The target was a glyoxalase from Sphingomonas sp. Leaf22.

Target sequence: MLSHVTVGVNDVEQARRFYGPILDVLGLKPRFADAAWAGWQPPAGDRPLFIVTRPFDGGEAAVGNGQMIALLADKRATVDRCHALAMQLGGTDAGQPGVRPHYHPDYYGAYFRDPDGNKLCVCCHLPE

Starting minibinder sequence: GRELSLEEKTALMRRIIERMRDAFFRRGISVSRFTSAELVALAFAFARTEEERRLLRLLARDAEDRSLFRDMFEIKMAQAMAHGAEYRERLASQ

Every structure described here, and every gain, loss or tie in binding, is a computational estimate rather than a measurement.

## Design 1: I29L

The binder's I29 sat in a loop and had no consistent contact with the target. I29L is best thought of as a predicted downgrade to binding, so the starting design remained the baseline. The leucine made no contact either. Elsewhere, binder T10 lost its packing against target A33 and D34, and binder S67 its hydrogen bond to target R31, suggesting an indirect effect on how the helices sat.

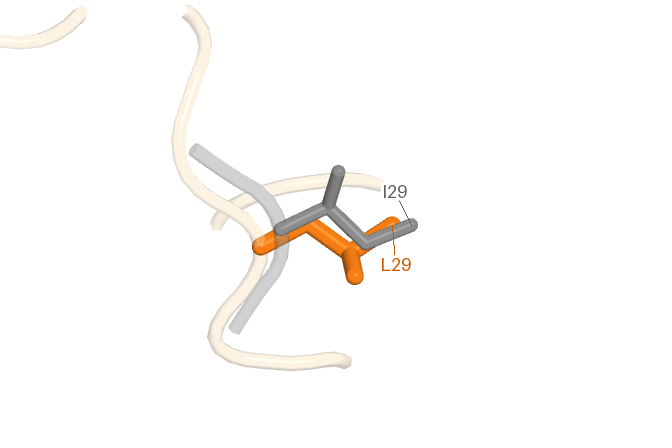
I29L, with no target residue near enough to draw; close-ups show old side chains in gray, new ones in orange and target residues in blue. Throughout, dashed lines are the polar contacts of just the one model drawn; a bond that most other predictions lack is treated as absent in the text.

## Design 2: A41R

A41, in the binder's helix 2, lay away from the interface. As a variant of the baseline, A41R was predicted to be about equally effective, and it was not kept. The arginine found no partner on the target, which probably explains why the added length and charge mattered little.

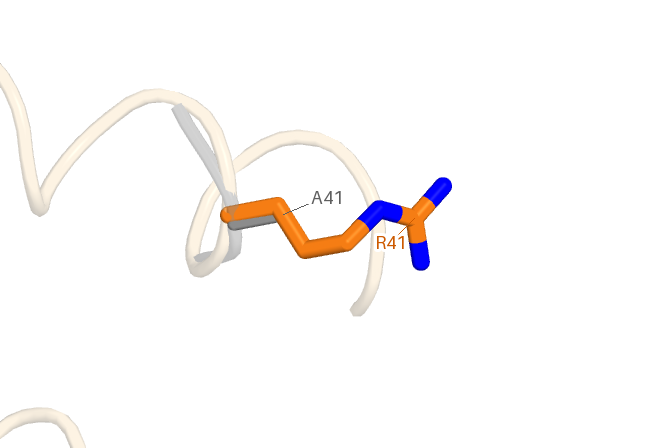
A41R, with no target residue within drawing range.

## Design 3: L6E/L68M/I75V

L6 in binder helix 1 packed against target P30, R31 and F32. In helix 4, L68 lay against target R31 and F32, and I75 against target W37 and I51.

The three changes made the predicted hold on the target far looser and were discarded. The model could not place the binder reliably, so new contacts were unknown. Adding a charge, a more flexible chain and a shorter one plausibly disrupted the hydrophobic packing around target F32 and W37, though no single mutation could be blamed.

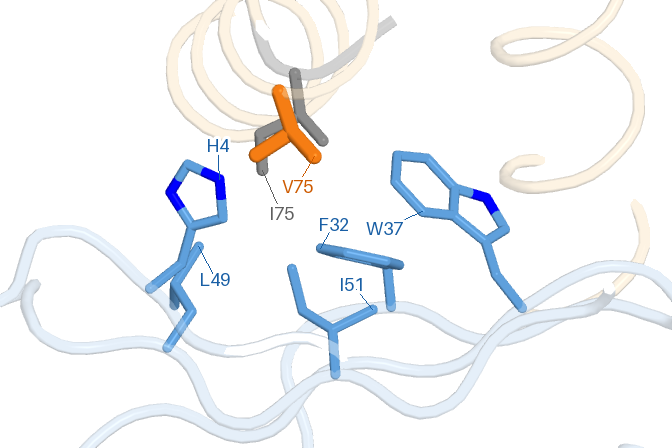
I75V with target H4, F32, W37, L49 and I51.

## Design 4: E86Y

E86, in binder helix 5, only grazed target D57. E86Y gave a worse binder in the prediction, and the baseline stood. The tyrosine packed against D57 and removed a negative charge from its vicinity. Both changes might have been expected to help, so the contacts did not explain the loss.

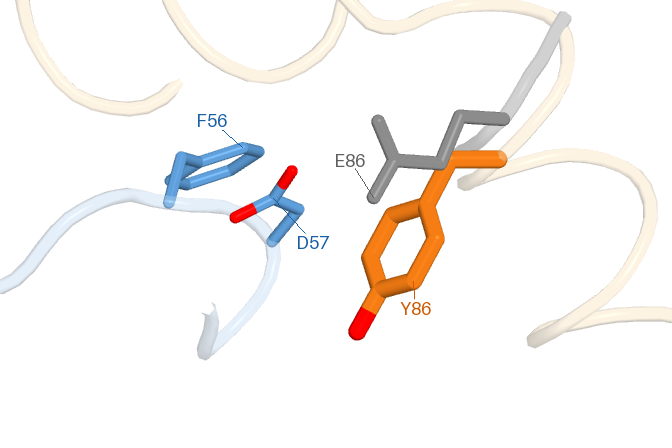
E86Y with target F56 and D57.

## Design 5: K9R

K9, in binder helix 1, had no regular partner on the target. K9R stabilized the modelled complex and became the baseline. The arginine also stayed clear of the target, but binder L6 traded target R31 for A33, and binder S67 lost its hydrogen bond to R31. A small repositioning of helix 1 may have helped, though the contacts offered no clear cause.

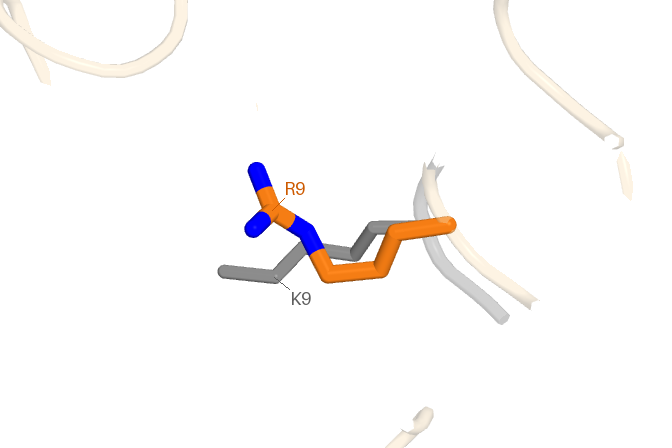
K9R, with no target residue close enough to show.

## Design 6: S67D/R90A

S67, in binder helix 4, lightly touched target R31 and D46. R90, in helix 5, packed against target F56 and hydrogen-bonded to its backbone.

According to the prediction, S67D/R90A bound far worse than the baseline, and it was dropped. The new aspartate sat close to the equally negative target D46, while the alanine lost both interactions with F56. Charge repulsion and the missing arginine were both plausible causes, and this design could not separate them.

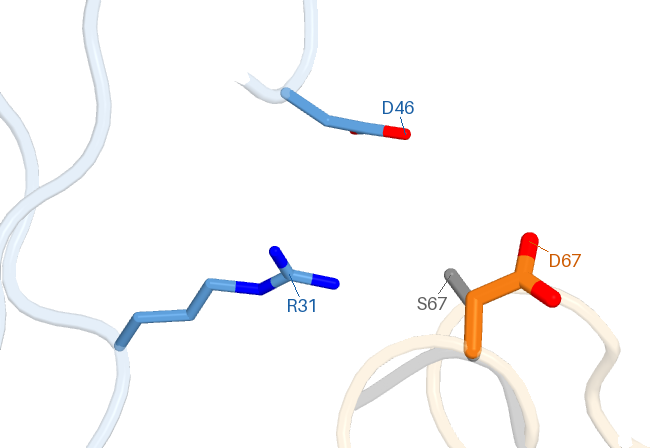
S67D with target R31 and D46.

## Design 7: R21K/E74A

R21, in binder helix 1, brushed target F56, and E74, in helix 4, formed a salt bridge with target R47. The pair amounted to a large downgrade in predicted binding and was not retained.

The lysine still brushed F56, but the alanine had no carboxylate to offer R47. Binder L6 regained target R31, and binder R14 lost target A36. The broken salt bridge seemed the likelier cause, although E74A was not tried alone.

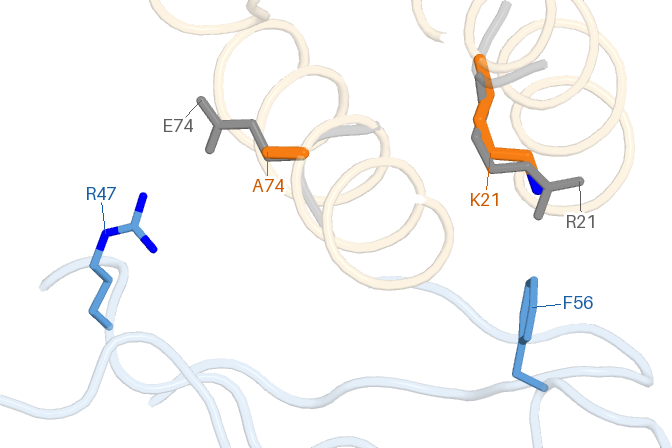
R21K/E74A with target R47 and F56.

## Design 8: L68A/R90K

Binder L68 packed against target R31 and F32, while binder R90 engaged target F56 through packing and a backbone hydrogen bond. Relative to the baseline, L68A/R90K was a weaker predicted binder and was set aside.

The alanine kept R31 but no longer reached F32. The lysine, like the earlier alanine at 90, made no lasting contact, suggesting that this position needed arginine's reach and flat guanidinium group as well as its charge. Either loss could have outweighed the restored hydrogen bond from binder S67 to R31.

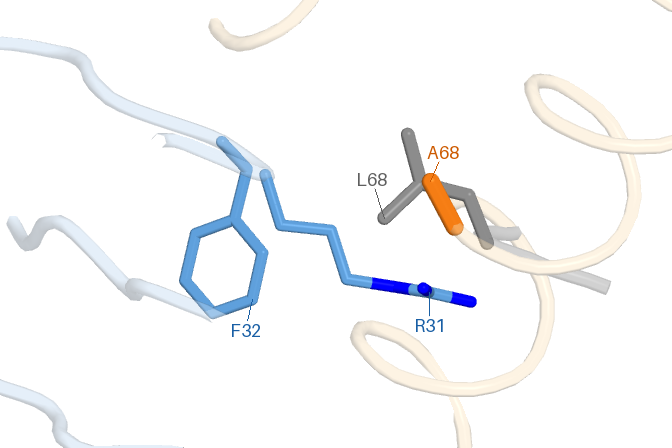
L68A with target R31 and F32.

## Design 9: T10S/V40I/H83D

T10, in binder helix 1, packed against target F32, A33 and D34 and hydrogen-bonded to the A33 backbone. V40, in helix 2, was outside the interface, and loop residue H83 rested on target F56.

With these changes the computed hold on the target loosened, and the baseline stayed. The serine kept the hydrogen bond but lost D34, and binder L6 lost A33. I40 made no contact, and D83 still lay against F56. Threonine's missing methyl may have mattered, as may the new negative charge beside an aromatic ring.

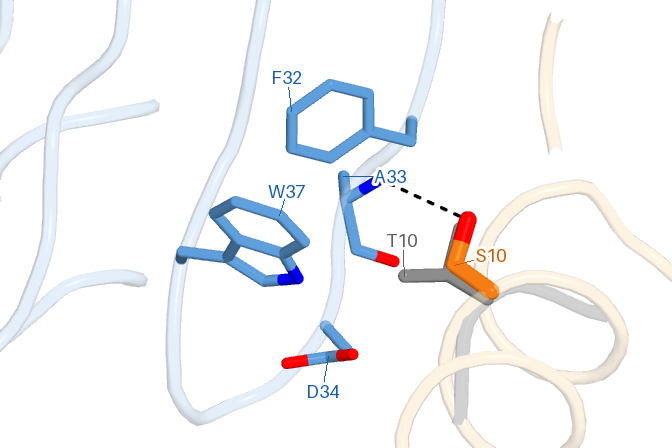
T10S with target F32, A33, D34 and W37.

## Design 10: D71Q/K76W/A80F

All three positions lay in binder helix 4. D71 formed salt bridges with target R31 and R47, K76 packed against target W37, and A80 just touched target F56. The prediction was a much worse binder, which was not carried forward.

The glutamine gave up both salt bridges, instead packing against R47 and hydrogen-bonding to the backbone of target D46. W76 left W37 and joined F80 on F56, while binder Y87 lost that ring. Binder D65 picked up a salt bridge to R31, among other shifts. The new contacts apparently could not offset the neutralized aspartate, crowding around F56, or both.

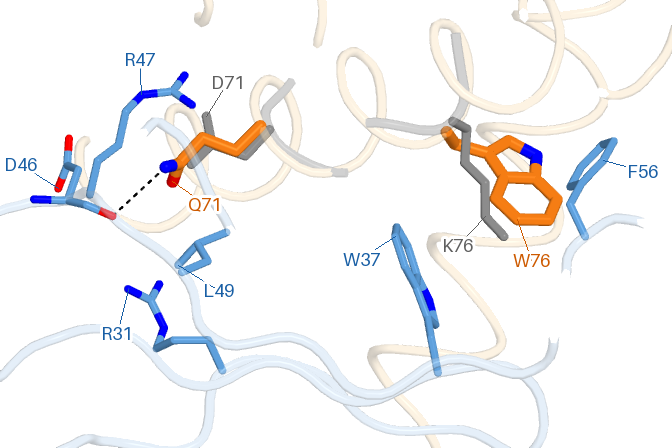
D71Q/K76W with target R31, W37, D46, R47, L49 and F56.

## Design 11: A11S/H83N/G84L

A11, in binder helix 1, grazed target D34. H83 packed against target F56 from its loop, and G84, in helix 5, had no stable contact. Together the mutations stabilized the predicted complex, and all three entered the baseline.

S11 and N83 kept their predecessors' contacts, L84 made none, and binder E86 now packed against F56. Replacing a flexible glycine with helix-favoring leucine may have steadied helix 5, but its share of the gain was not isolated.

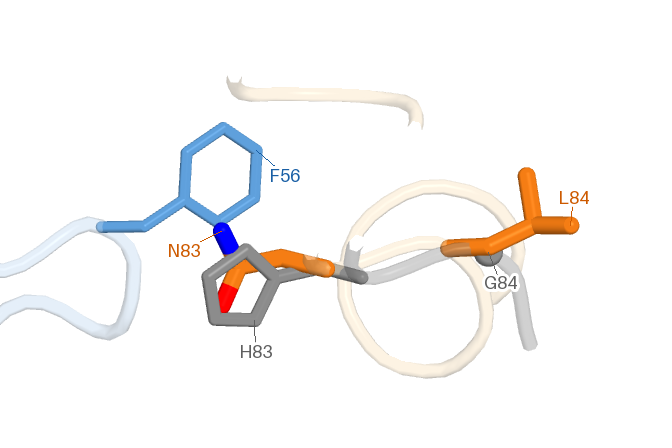
H83N/G84L with target F56.

## Design 12: L6K/E7L

In binder helix 1, L6 packed against target F32 and A33, while E7 had only marginal contact with target R16, A33 and D34. The L6K/E7L variant was predicted to bind far worse than the baseline and was rejected.

No reliable binding arrangement emerged. As in design 3, a charged residue had replaced L6, this time with the opposite sign, which suggested a need for a nonpolar side chain there. Both designs carried other mutations, however, and E7L also removed an acid near target R16.

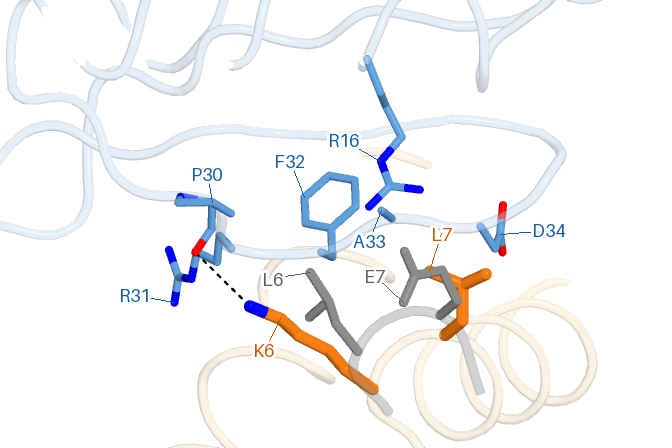
L6K/E7L with target R16, P30, R31, F32, A33 and D34.

## Design 13: T10I/E86I

Binder T10 lay against target F32, A33 and D34, with its hydrogen bond to the A33 backbone. Binder E86 packed against target F56 and D57. T10I/E86I counted as a major downgrade to computed binding, leaving the baseline in place.

I10 kept the packing but, lacking a hydroxyl, lost the hydrogen bond. Binder L6 came away from F32 and A33, and I86 retained only F56. The lost hydrogen bond may have unseated helix 1, though position 86 could also have contributed.

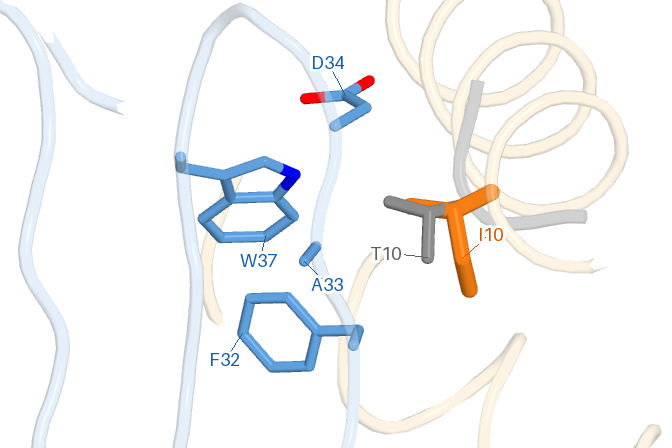
T10I with target F32, A33, D34 and W37.

## Design 14: A78Q/E86V

A78, in binder helix 4, did not engage the target, while E86 lay against target F56 and D57. As a variant of the baseline, A78Q/E86V was a stronger predicted binder and took its place.

The glutamine just reached target H4, and the valine kept both contacts without placing a negative charge by D57. Charge removal alone was a poor explanation, since the designs with tyrosine or isoleucine at 86 had fared worse. Valine's smaller size may have fitted better, or Q78 may have supplied the gain.

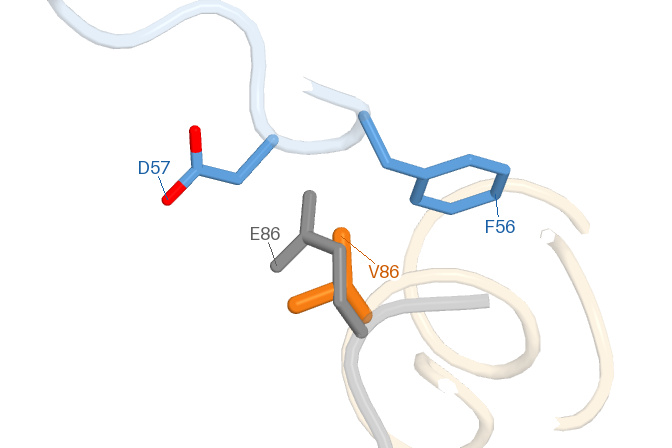
E86V with target F56 and D57.

## Design 15: S11A

Binder S11 lightly touched target D34. Reverting it to alanine made the modelled hold neither appreciably tighter nor looser, so serine stayed. The alanine grazed D34 in the same way. The hydroxyl therefore seemed dispensable, and the gain in design 11 more likely came from H83N, G84L or both.

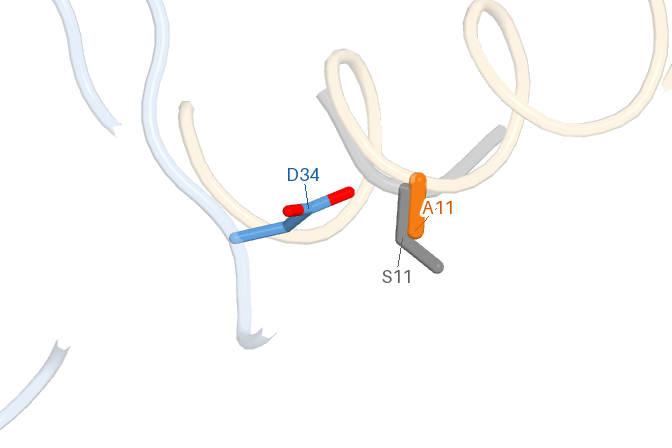
S11A with target D34.

## Design 16: M72I

M72, in binder helix 4, packed against target F32 and W37. M72I yielded a worse predicted binder and was not adopted. The isoleucine touched both rings, but binder R14 lost its packing on target D34, and binder A80 on target F56. A β-branched side chain probably fitted the two aromatics less well than flexible methionine, shifting the binder enough to disturb other contacts.

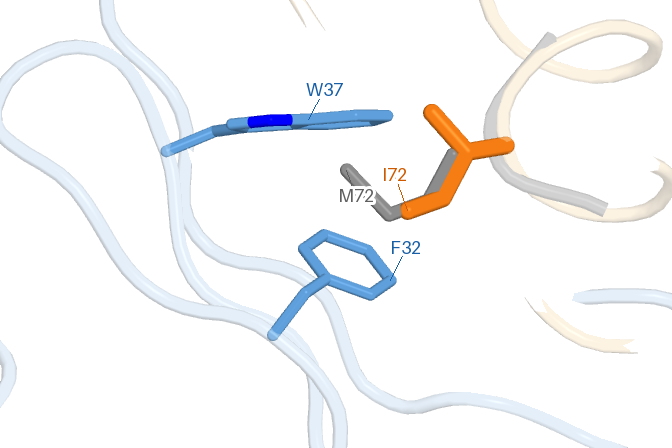
M72I with target F32 and W37.

## Design 17: S11A/F34Y/K76L

Binder S11 grazed target D34, the binder's loop residue F34 was off the interface, and binder K76 packed against target W37. The mutations left the predicted stability of the complex essentially unchanged, and none was kept.

A11 still grazed D34, Y34 made no contact, and L76 packed against W37. Binder R14 shifted its packing from target D34 and A36 to W37. Leucine apparently did the same job as the hydrocarbon portion of lysine.

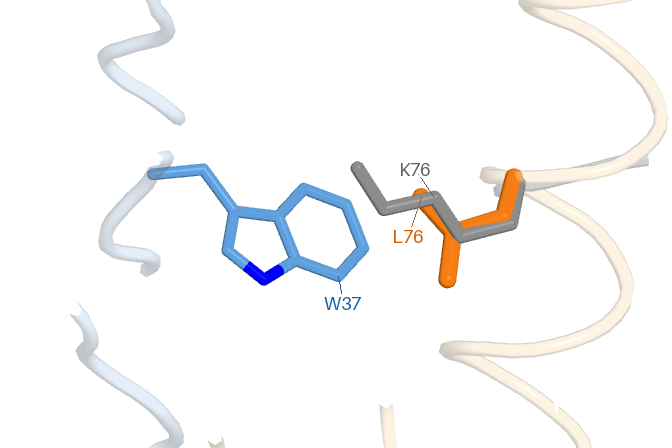
K76L with target W37.

## Design 18: K76L/S93A

Binder K76 rested on target W37, while S93, near the end of helix 5, had no target partner. According to the prediction, K76L/S93A bound much like the baseline, which was retained. L76 again packed against W37, binder R14 made the same shift, and A93 stayed out of contact. This supported the inference that position 76 did not need a positive charge.

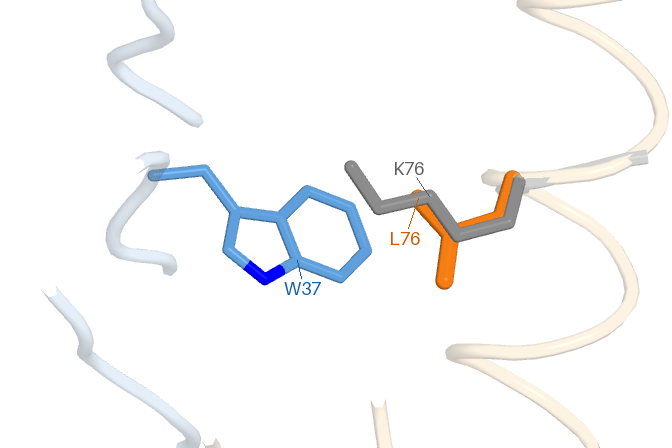
K76L with target W37.

## Final design and what the predictions favored

The best binder was design 14, carrying K9R/A11S/A78Q/H83N/G84L/E86V. It was predicted to bind far better than the starting design, with a confidently modelled interface.

Final sequence: GRELSLEERTSLMRRIIERMRDAFFRRGISVSRFTSAELVALAFAFARTEEERRLLRLLARDAEDRSLFRDMFEIKMQQAMANLAVYRERLASQ

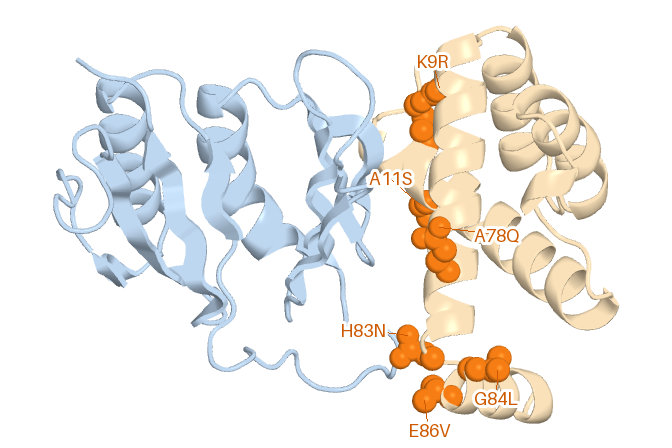
The final complex, with the target in pale blue, the binder in pale orange and side chains that differ from the start as orange spheres.

The predictions favored nonpolar packing around target F32 and W37, supplied by binder L6, L68, M72 and I75. Isoleucine was a poorer fit than methionine at 72, while 76 accepted lysine or leucine. At binder position 10, threonine offered both packing and a hydroxyl for the target A33 backbone.

Charged contacts flanked this patch, with binder E7 paired to target R16, binder R14 to target D34, and binder D71 to target R47. Designs that removed the acid at 71 or 74 fared far worse, although the E74 salt bridge was not seen in the final model.

Target F56 anchored the other end, surrounded by binder Q79, A80, N83, V86, Y87 and R90. The predictions favored arginine at 90 for its backbone hydrogen bond, and compact valine at 86.

Changes to avoid appeared to be charge at binder position 6, smaller side chains at 68 and 75, an acid at 67 beside target D46, and large aromatics at 76, 80 or 86. Most of these were tried only in combination, so the advice is tentative. Positions outside the interface also mattered, as the opposite predicted effects of K9R and I29L showed.